User: The target is a 2Fe-2S ferredoxin-type domain-containing protein from Bacillales.

Target sequence: MGKFNIHVQPDNRTIESKEGNSILDIASQNGVKIKVGCKGGGCGICKIQVLEGEVERGITSRSVLSLEEIEQGYALSCKAEPKSDVVITYNRK

Starting antibody Fv, numbered sequentially along each chain: VH: EVKLLESGPGLVAPSESLSITCTISGFSSEDRIISWIRQPPGKGLEWLGVIYSDGKTYFNSLFKSRLSITRDNSKSQVFLEMDSLQTDDTAMYYCAKMQGKLYIAYWGQGTSVTVSS VL: EIVMTQSPKFMSTSIGDRVNITCKATQNVGNLLTWYQQKPGQSPQALIFLANYRKTGVPARFTGSGSGTDFTLTINNVKSEDLADYFCLQTYDDTLTFGSGTKLEIK

The predicted pose of the binder on its target:
């Protein structure tokens, strides 16, 4: 129920979501290394770009994730939960 | 699953106005950017305009003077209004949801509009 | 306004052939270029976005290349189901523009 596939473009991996877990949590549990700064969404280091599908972004400070960034498809992986199958990318550096 | 459905008048007399409703269903993200596109019979795609979640709009300059795009978030609806229709405004009209500002990801099935006296 | 010039307007090909469709922008659009396929009687569907990213479910015989102003959609090993109109779209500007389209016919 609420299980969706997360395809991670840089890793060419597909991992399955778990209800109540953020994309970052699922990625970490499956060996996908998205950069983590503060885990609370305050620093923006965990940014991903949602290329396909829908996410719920959660409560996020606009100082960390601007409306323009949301319009460009960005989300914070530490807060975001998929609401469909998704394809994401992130900066490995 | 996001779905879009256009509902329009079908037939419009010349010089009259067009009103089309786009109803969006399924789970929607916080960022619901909706474009309107039309396609005259046997011709290409013409982008008409876009409305962002905050109500900000942009229009194709060729149509800007005749277009209005508005939204009602409580009903998950977006509206296209076009004034002073002529026979060359006959087309299939689509509403479509964008994936951010990257591309148009979800298309409605379209509604056919014929302008004829 | 950014004008997208698409060529050819028509192409007739045989099953198994390789087809190239080009799109040229009047301004640099980075990689914000999408290719759409529209089969007869259907709404358009995205094939490739960000110039070269193949959308999930699109066959690998479709590839996109280019950046800036010059873009190409390549269809390798054309199949009968590839009979369609093809359009490019730039999303770099706040006002979006489609190319004029390419009708692909199968001999």
């Amino acid at each position: 129920m609420g299980k969706f596939n997360i395809h991670v473009q840089p890793d060419n991996r597909t991992i399955e979501s778990k209800e109540g877990n953020s994309i970052l949590d699922i990625a970490s549990q499956n060996g996908v290394k998205i950069k983590v700064g503060c885990k609370g969404g305050g620093c923006g280091i965990c940014k991903i770009q949602v290329l396909e599908g829908e996410v719920e972004r959660g409560i996020t400070s606009r100082s960390v994730l601007s409306l323009e960034e949301i319009e460009q498809g960005y989300a914070l992986s530490c807060k975001a939960e998929p609401k469909s199958d998704v394809v994401i990318t992130y900066n490995r550096k | 699953e996001v779905k879009l459905l256009e509902s329009g008048p079908g037939l419009v007399a010349p010089s009259e106005s067009l009103s089309i409703t786009c109803t969006i269903s399924g789970f929607s993200s916080e960022d619901r950017i909706i474009s309107w596109i039309r396609q005259p019979p046997g011709k290409g795609l013409e982008w008409l305009g876009v409305i962002y979640s905050d109500g900000k709009t942009y229009f194709n300059s060729l149509f800007k003077s005749r277009l209005s795009i508005t939204r009602d978030n409580s009903k998950s609806q977006v509206f296209l209004e076009m004034d002073s229709l002529q026979t060359d405004d006959t087309a299939m009209y689509y509403c479509a949801k964008m994936q951010g500002k990257l591309y148009i990801a979800y298309w409605g099935q379209g509604t056919s509009v014929t302008v004829s006296s | 306004e950014i004008v997208m010039t698409q060529s050819p307007k028509f192409m007739s090909t045989s099953i198994g052939d390789r087809v190239n469709i080009t799109c040229k922008a009047t301004q640099n659009v980075g990689n914000l270029l999408t290719w759409y396929q529209q089969k007869p009687g259907q709404s358009p569907q995205a094939l490739i976005f960000l110039a070269n990213y193949r959308k999930t479910g699109v066959p690998a015989r479709f590839t996109g290349s280019g950046s800036g102003t010059d873009f190409t959609l390549t269809i390798n090993n054309v199949k009968s189901e590839d009979l369609a109109d093809y359009f490019c779209l730039q999303t770099y500007d706040d006002t979006l523009t489609f190319g004029s389209g390419t009708k692909l016919e199968i001999k």

Expert: All structures and outcomes here come from computation, and none reflects a measured affinity.

User: I'm tempted to drop heavy Y52F/L102P from the panel. Would that mean missing a better binder?

Expert: No, drop it; predicted binding declines. The antibody docks differently: heavy residue 52 leaves target E71 for I59 and R62, while heavy P102 meets target S63. Proline may reshape CDR-H3, though either mutation could be responsible.

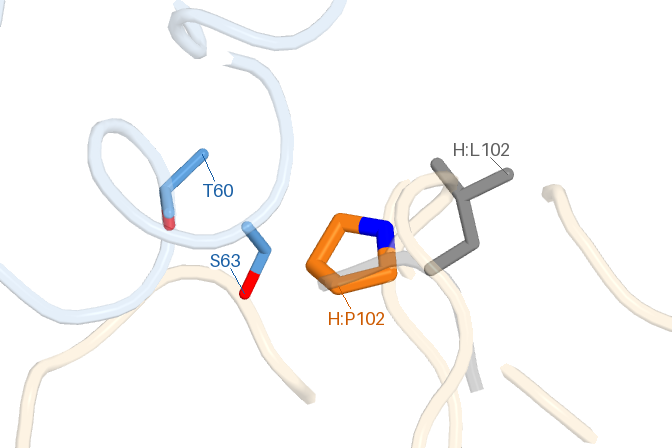
Heavy L102P near target T60 and S63, with the old side chain gray, the new orange and the target blue. In every panel, a dashed line is a polar contact in that particular model; some don't hold up in repeat predictions, and the text doesn't count them.

User: Could heavy K56N/Q99W weaken the interaction?

Expert: Yes, it likely weakens it greatly, and no reliable pose emerges. Asparagine cannot replace heavy K56's salt bridge to target E71. Tryptophan may be too bulky where heavy Q99 hydrogen-bonds to the backbone of target V50 and G53.

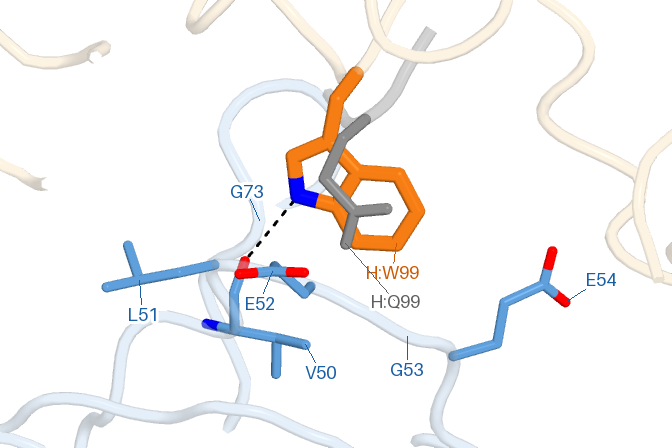
Heavy Q99W beside target V50 through E54.

User: True or false: heavy Q99A/Y103L makes the antibody a weaker binder.

Expert: True, it is predicted to be far weaker, with no dependable pose. Both original side chains hydrogen-bond to the target backbone, heavy Y103 at target L51. Neither replacement has a polar group to do so.

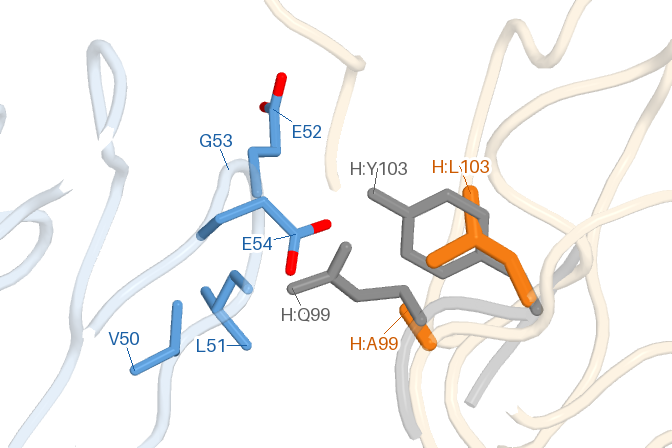
Heavy Q99A/Y103L beside target V50 through E54.

User: Does heavy S29Y/K101H enhance binding?

Expert: No, it sharply reduces predicted binding and leaves the pose uncertain. Heavy S29 only grazes target V55, while heavy K101 lies against target E71, sharing a backbone hydrogen bond. Added bulk or lost positive charge could be the cause.

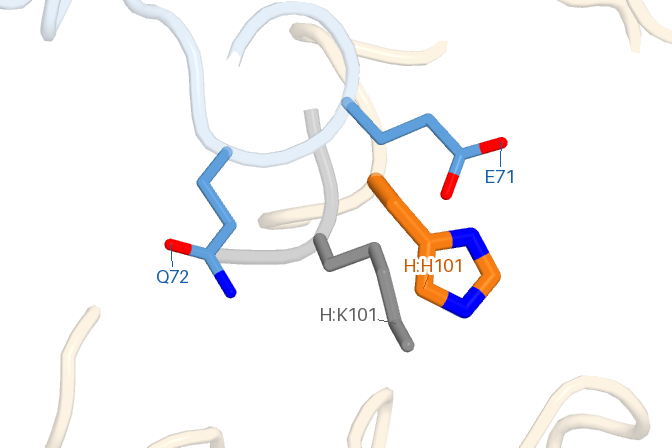
Heavy K101H near target E71 and Q72.

User: Would dropping heavy S29A/D31G mean missing a better binder?

Expert: No, it should bind about the same. Faint contacts with target V55 and R57 disappear, and heavy G31 still brushes target I70. These CDR-H1 side chains seem to contribute little here.

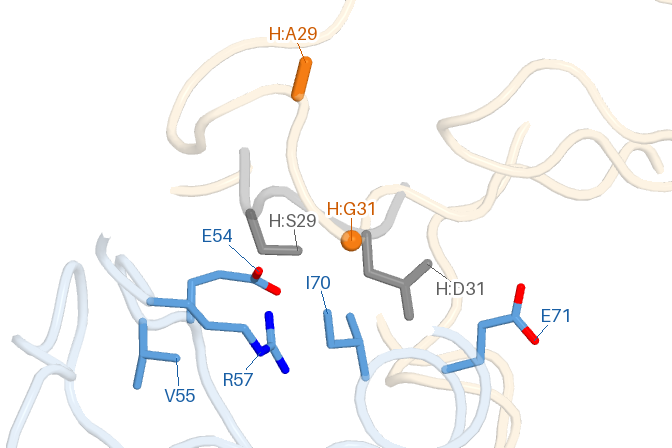
Heavy S29A/D31G near target V55, R57 and I70.

User: Could heavy F27Y/D54P weaken the interaction?

Expert: Unlikely; it should strengthen it, and this becomes the parent sequence. Heavy residue 27 extends its packing from target K83 to E54, V55 and E56. Heavy P54 just reaches target E71 and removes a negative charge nearby. Either change could help.

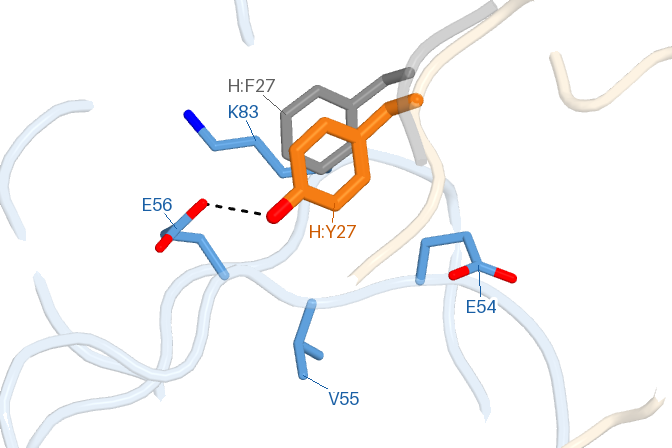
Heavy F27Y with target E54, V55, E56 and K83.

User: True or false: heavy G100S/L102S makes it a weaker binder.

Expert: False; predicted binding barely shifts, so the parent sequence stays. Heavy S100 settles against target Q72, which glycine only skims. Possibly offsetting that, heavy residue 102 loses its faint contacts, heavy Q99 its bond to target V50, and light K55 its salt bridge to target E52.

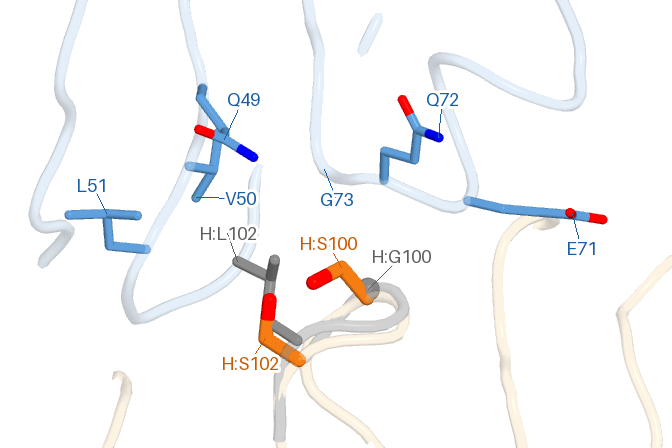
Heavy G100S/L102S near target L51 and Q72.

User: Does heavy Y27H/Y103I enhance binding?

Expert: No, predicted binding falls steeply, with no trustworthy pose. Histidine offers a smaller ring to target E54 through E56, and isoleucine cannot reproduce heavy Y103's hydrogen bond to target L51.

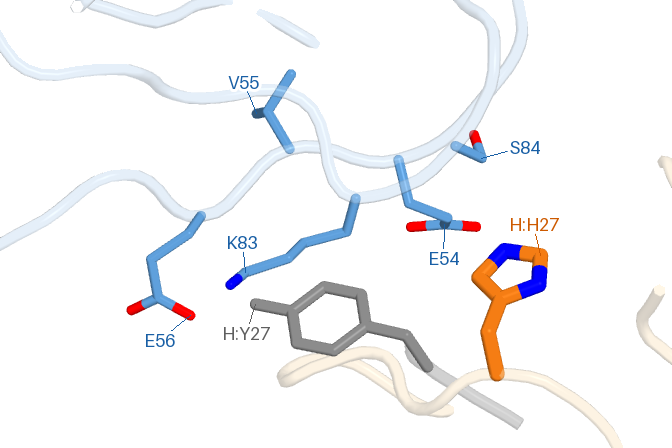
Heavy Y27H near target E54, E56 and K83.

User: I'm tempted to drop heavy Y27F/G100S. Would I miss a better binder?

Expert: Yes, keep it as the new parent sequence; it is predicted to bind better. Heavy F27 retains tyrosine's packing partners, so the hydroxyl looks dispensable. Heavy S100 again meets target Q72, now with heavy L102 intact. That may help, although contacts with target E71, V50 and Q9 are lost elsewhere.

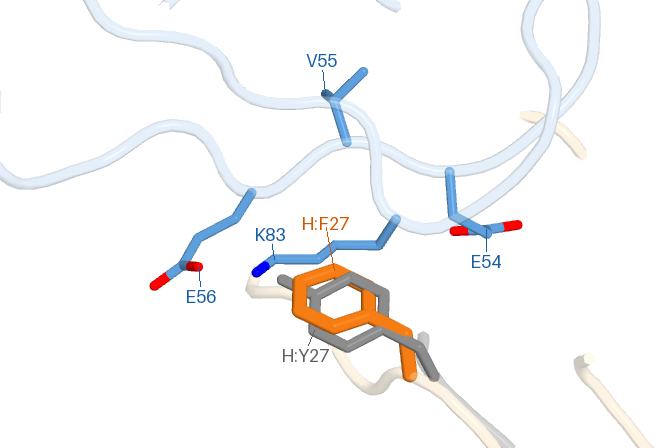
Heavy Y27F with target E54, V55, E56 and K83.

User: Could heavy S53P with light Y53N weaken the interaction?

Expert: Unlikely; it should stay similar, and neither is kept. Heavy residue 53 makes no lasting contact either way. Light residue 53 trades packing on target Q9 and L51 for a hydrogen bond to Q9. Heavy L102 gains target Q72, but heavy Y106 loses its bond to target E54.

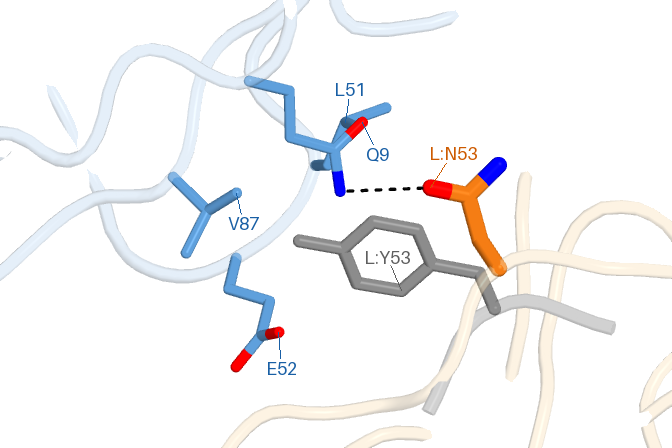
Light Y53N near target Q9 and L51.

User: True or false: heavy P54D/K56R with light Y53N makes it a weaker binder.

Expert: False, it is predicted to be stronger and becomes the parent sequence. Heavy R56 keeps the salt bridge to target E71, light N53 bonds to target Q9, and light K55 gains packing on target E52. Arginine's broad charged group may suit E71, even with heavy D54's like charge nearby, but no mutation is tested alone.

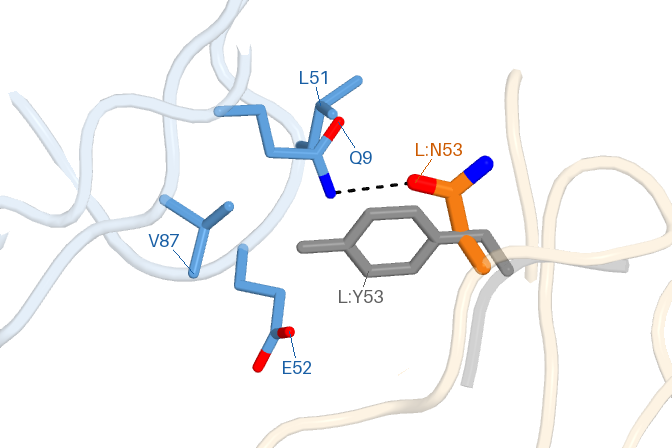
Light Y53N beside target Q9, L51 and E52.

User: Does heavy F27W/I33M enhance binding?

Expert: No, predicted binding is essentially unaltered, so the parent sequence stands. The larger ring rests more loosely on target E54, heavy M33 loses isoleucine's faint contact with target E71, and heavy Y106's bond to target E54 goes. These losses appear tolerable.

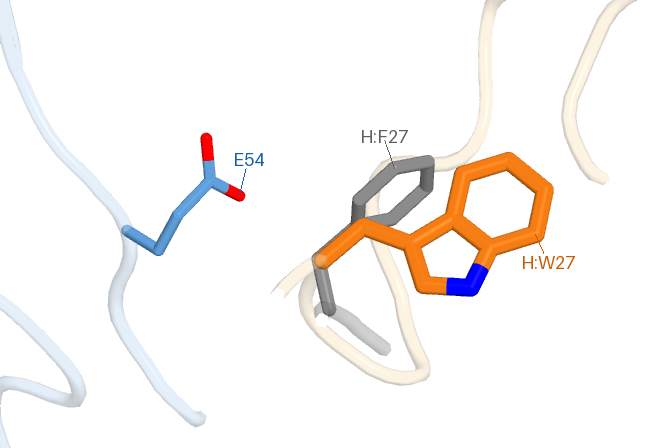
Heavy F27W beside target E54.

User: Would leaving out heavy F27R/R56Y mean missing a better binder?

Expert: No, leave it out; predicted binding declines. Heavy residue 27 moves from target E54 to F4 and S84. Uncharged heavy Y56 forfeits the salt bridge to target E71, and heavy Y52 loses its packing there too. Both acidic anchors seem to loosen.

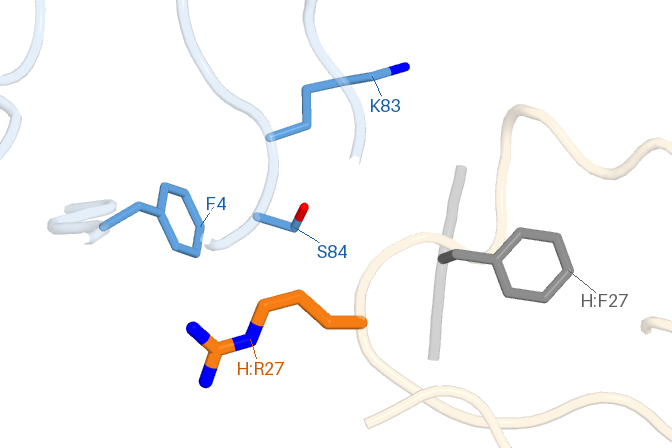
Heavy F27R near target F4, K83 and S84.

User: Could heavy Y103F with light N53I weaken the interaction?

Expert: Yes, it likely weakens it. Without the hydroxyl, heavy residue 103 loses its bond to the target L51 backbone, and light I53 cannot bond to target Q9. New packing of heavy L102 on target L51 apparently does not compensate.

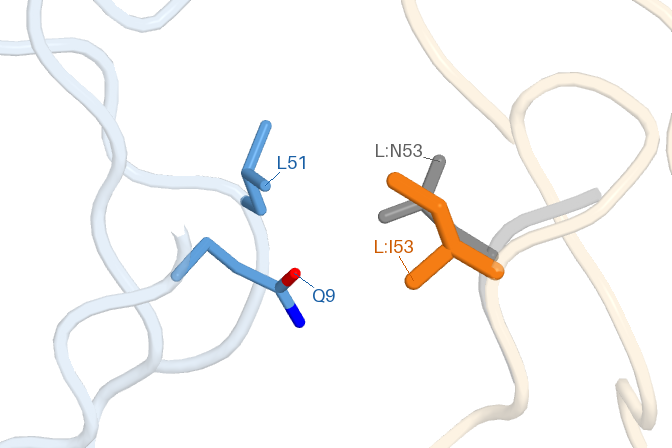
Light N53I near target Q9 and L51.

User: True or false: heavy D31N/Y103R makes it a weaker binder.

Expert: True, it is predicted to be weaker. Heavy R103 keeps the bond to target L51 and adds a salt bridge to target E52. However, heavy N31 loses the salt bridge that aspartate makes to target R57 in this parent sequence, and heavy V2 and Y52 lose their packing. Those losses may outweigh the gain.

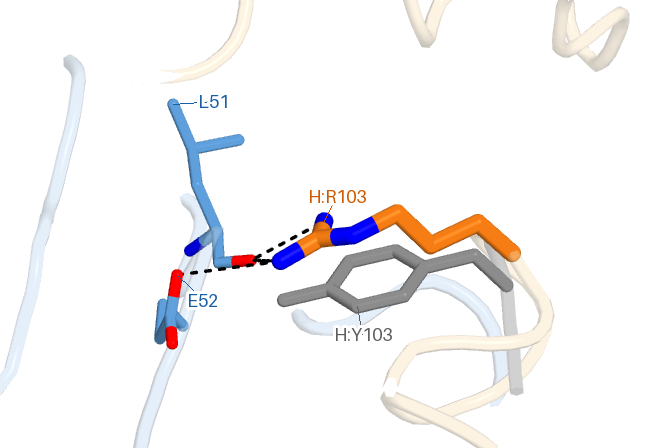
Heavy Y103R with target L51 and E52.

User: Does heavy S28Y with light K55N/T56V enhance binding?

Expert: No, it greatly reduces predicted binding. Heavy Y28 gains packing on target K83, but the CDR-L2 salt bridge and hydrogen bonds to target E52 vanish. Stripping that carboxylate of its partners is the likeliest cause.

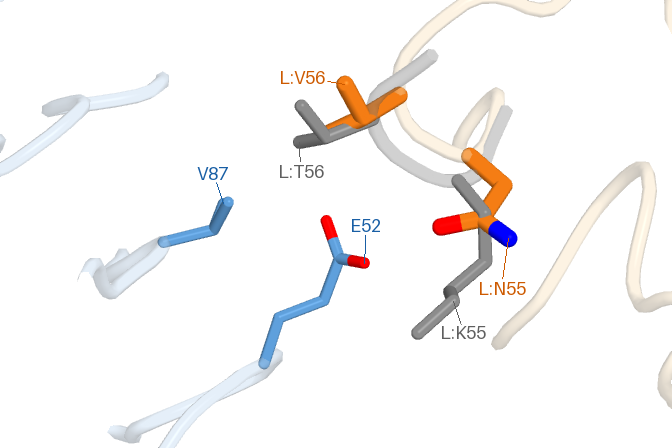
Light K55N/T56V near target E52 and V87.

User: I'm tempted to drop heavy R56L/Q99H. Would I miss a better binder?

Expert: No, drop it; predicted binding declines sharply. Heavy H99 preserves glutamine's contacts and also bonds to the target V50 backbone. Heavy L56, though, abandons target E71, while heavy Y52 and S100 lose their packing. The missing salt bridge is a plausible cause, but histidine may share the blame.

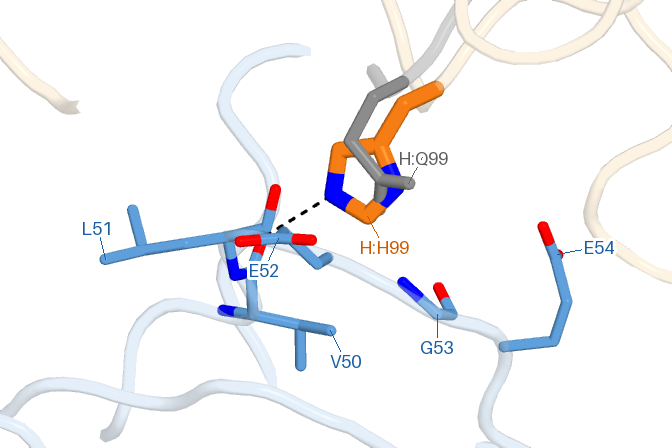
Heavy Q99H beside target V50 through E54.

User: Which design ranks highest, and what does this target want?

Expert: The parent sequence carrying heavy K56R/G100S and light Y53N, with heavy F27 and D54 restored. It has a confidently modelled interface and is predicted to bind far better than the start.

Its sequence is: VH: EVKLLESGPGLVAPSESLSITCTISGFSSEDRIISWIRQPPGKGLEWLGVIYSDGRTYFNSLFKSRLSITRDNSKSQVFLEMDSLQTDDTAMYYCAKMQSKLYIAYWGQGTSVTVSS VL: EIVMTQSPKFMSTSIGDRVNITCKATQNVGNLLTWYQQKPGQSPQALIFLANNRKTGVPARFTGSGSGTDFTLTINNVKSEDLADYFCLQTYDDTLTFGSGTKLEIK

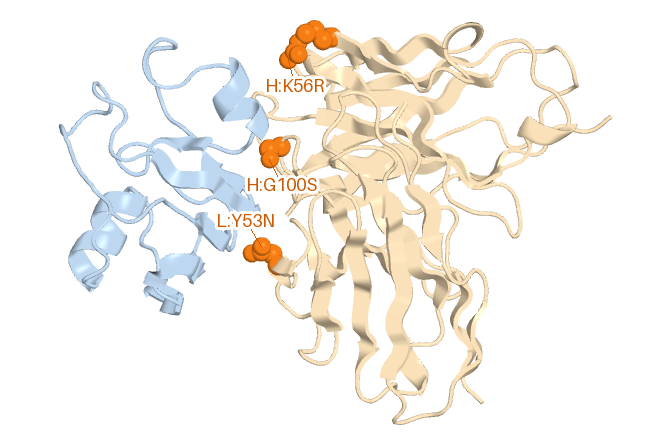
The whole complex, with the target pale blue, the antibody pale orange and side chains differing from the start as orange spheres.

The predictions favor positive and polar partners for three target glutamates. Target E71 takes arginine or lysine at heavy 56, supported by heavy Y52 and K101. Target E52 takes light K55 and T56, and target E54 takes heavy K97 and Y106, with an aromatic ring, preferably phenylalanine or tyrosine, at heavy 27.

They also favor heavy Q99 and Y103 bonding to the backbone of target G53 and L51, with light F49 packed against target L51 and E52. At the edges, heavy S100 fits target Q72, light N53 pairs with target Q9, and heavy D31 with target R57.

The changes to avoid are neutralizing heavy 56, removing target E52's partners, and replacing heavy Q99 or Y103. Since every mutant combines mutations, these preferences remain inferences.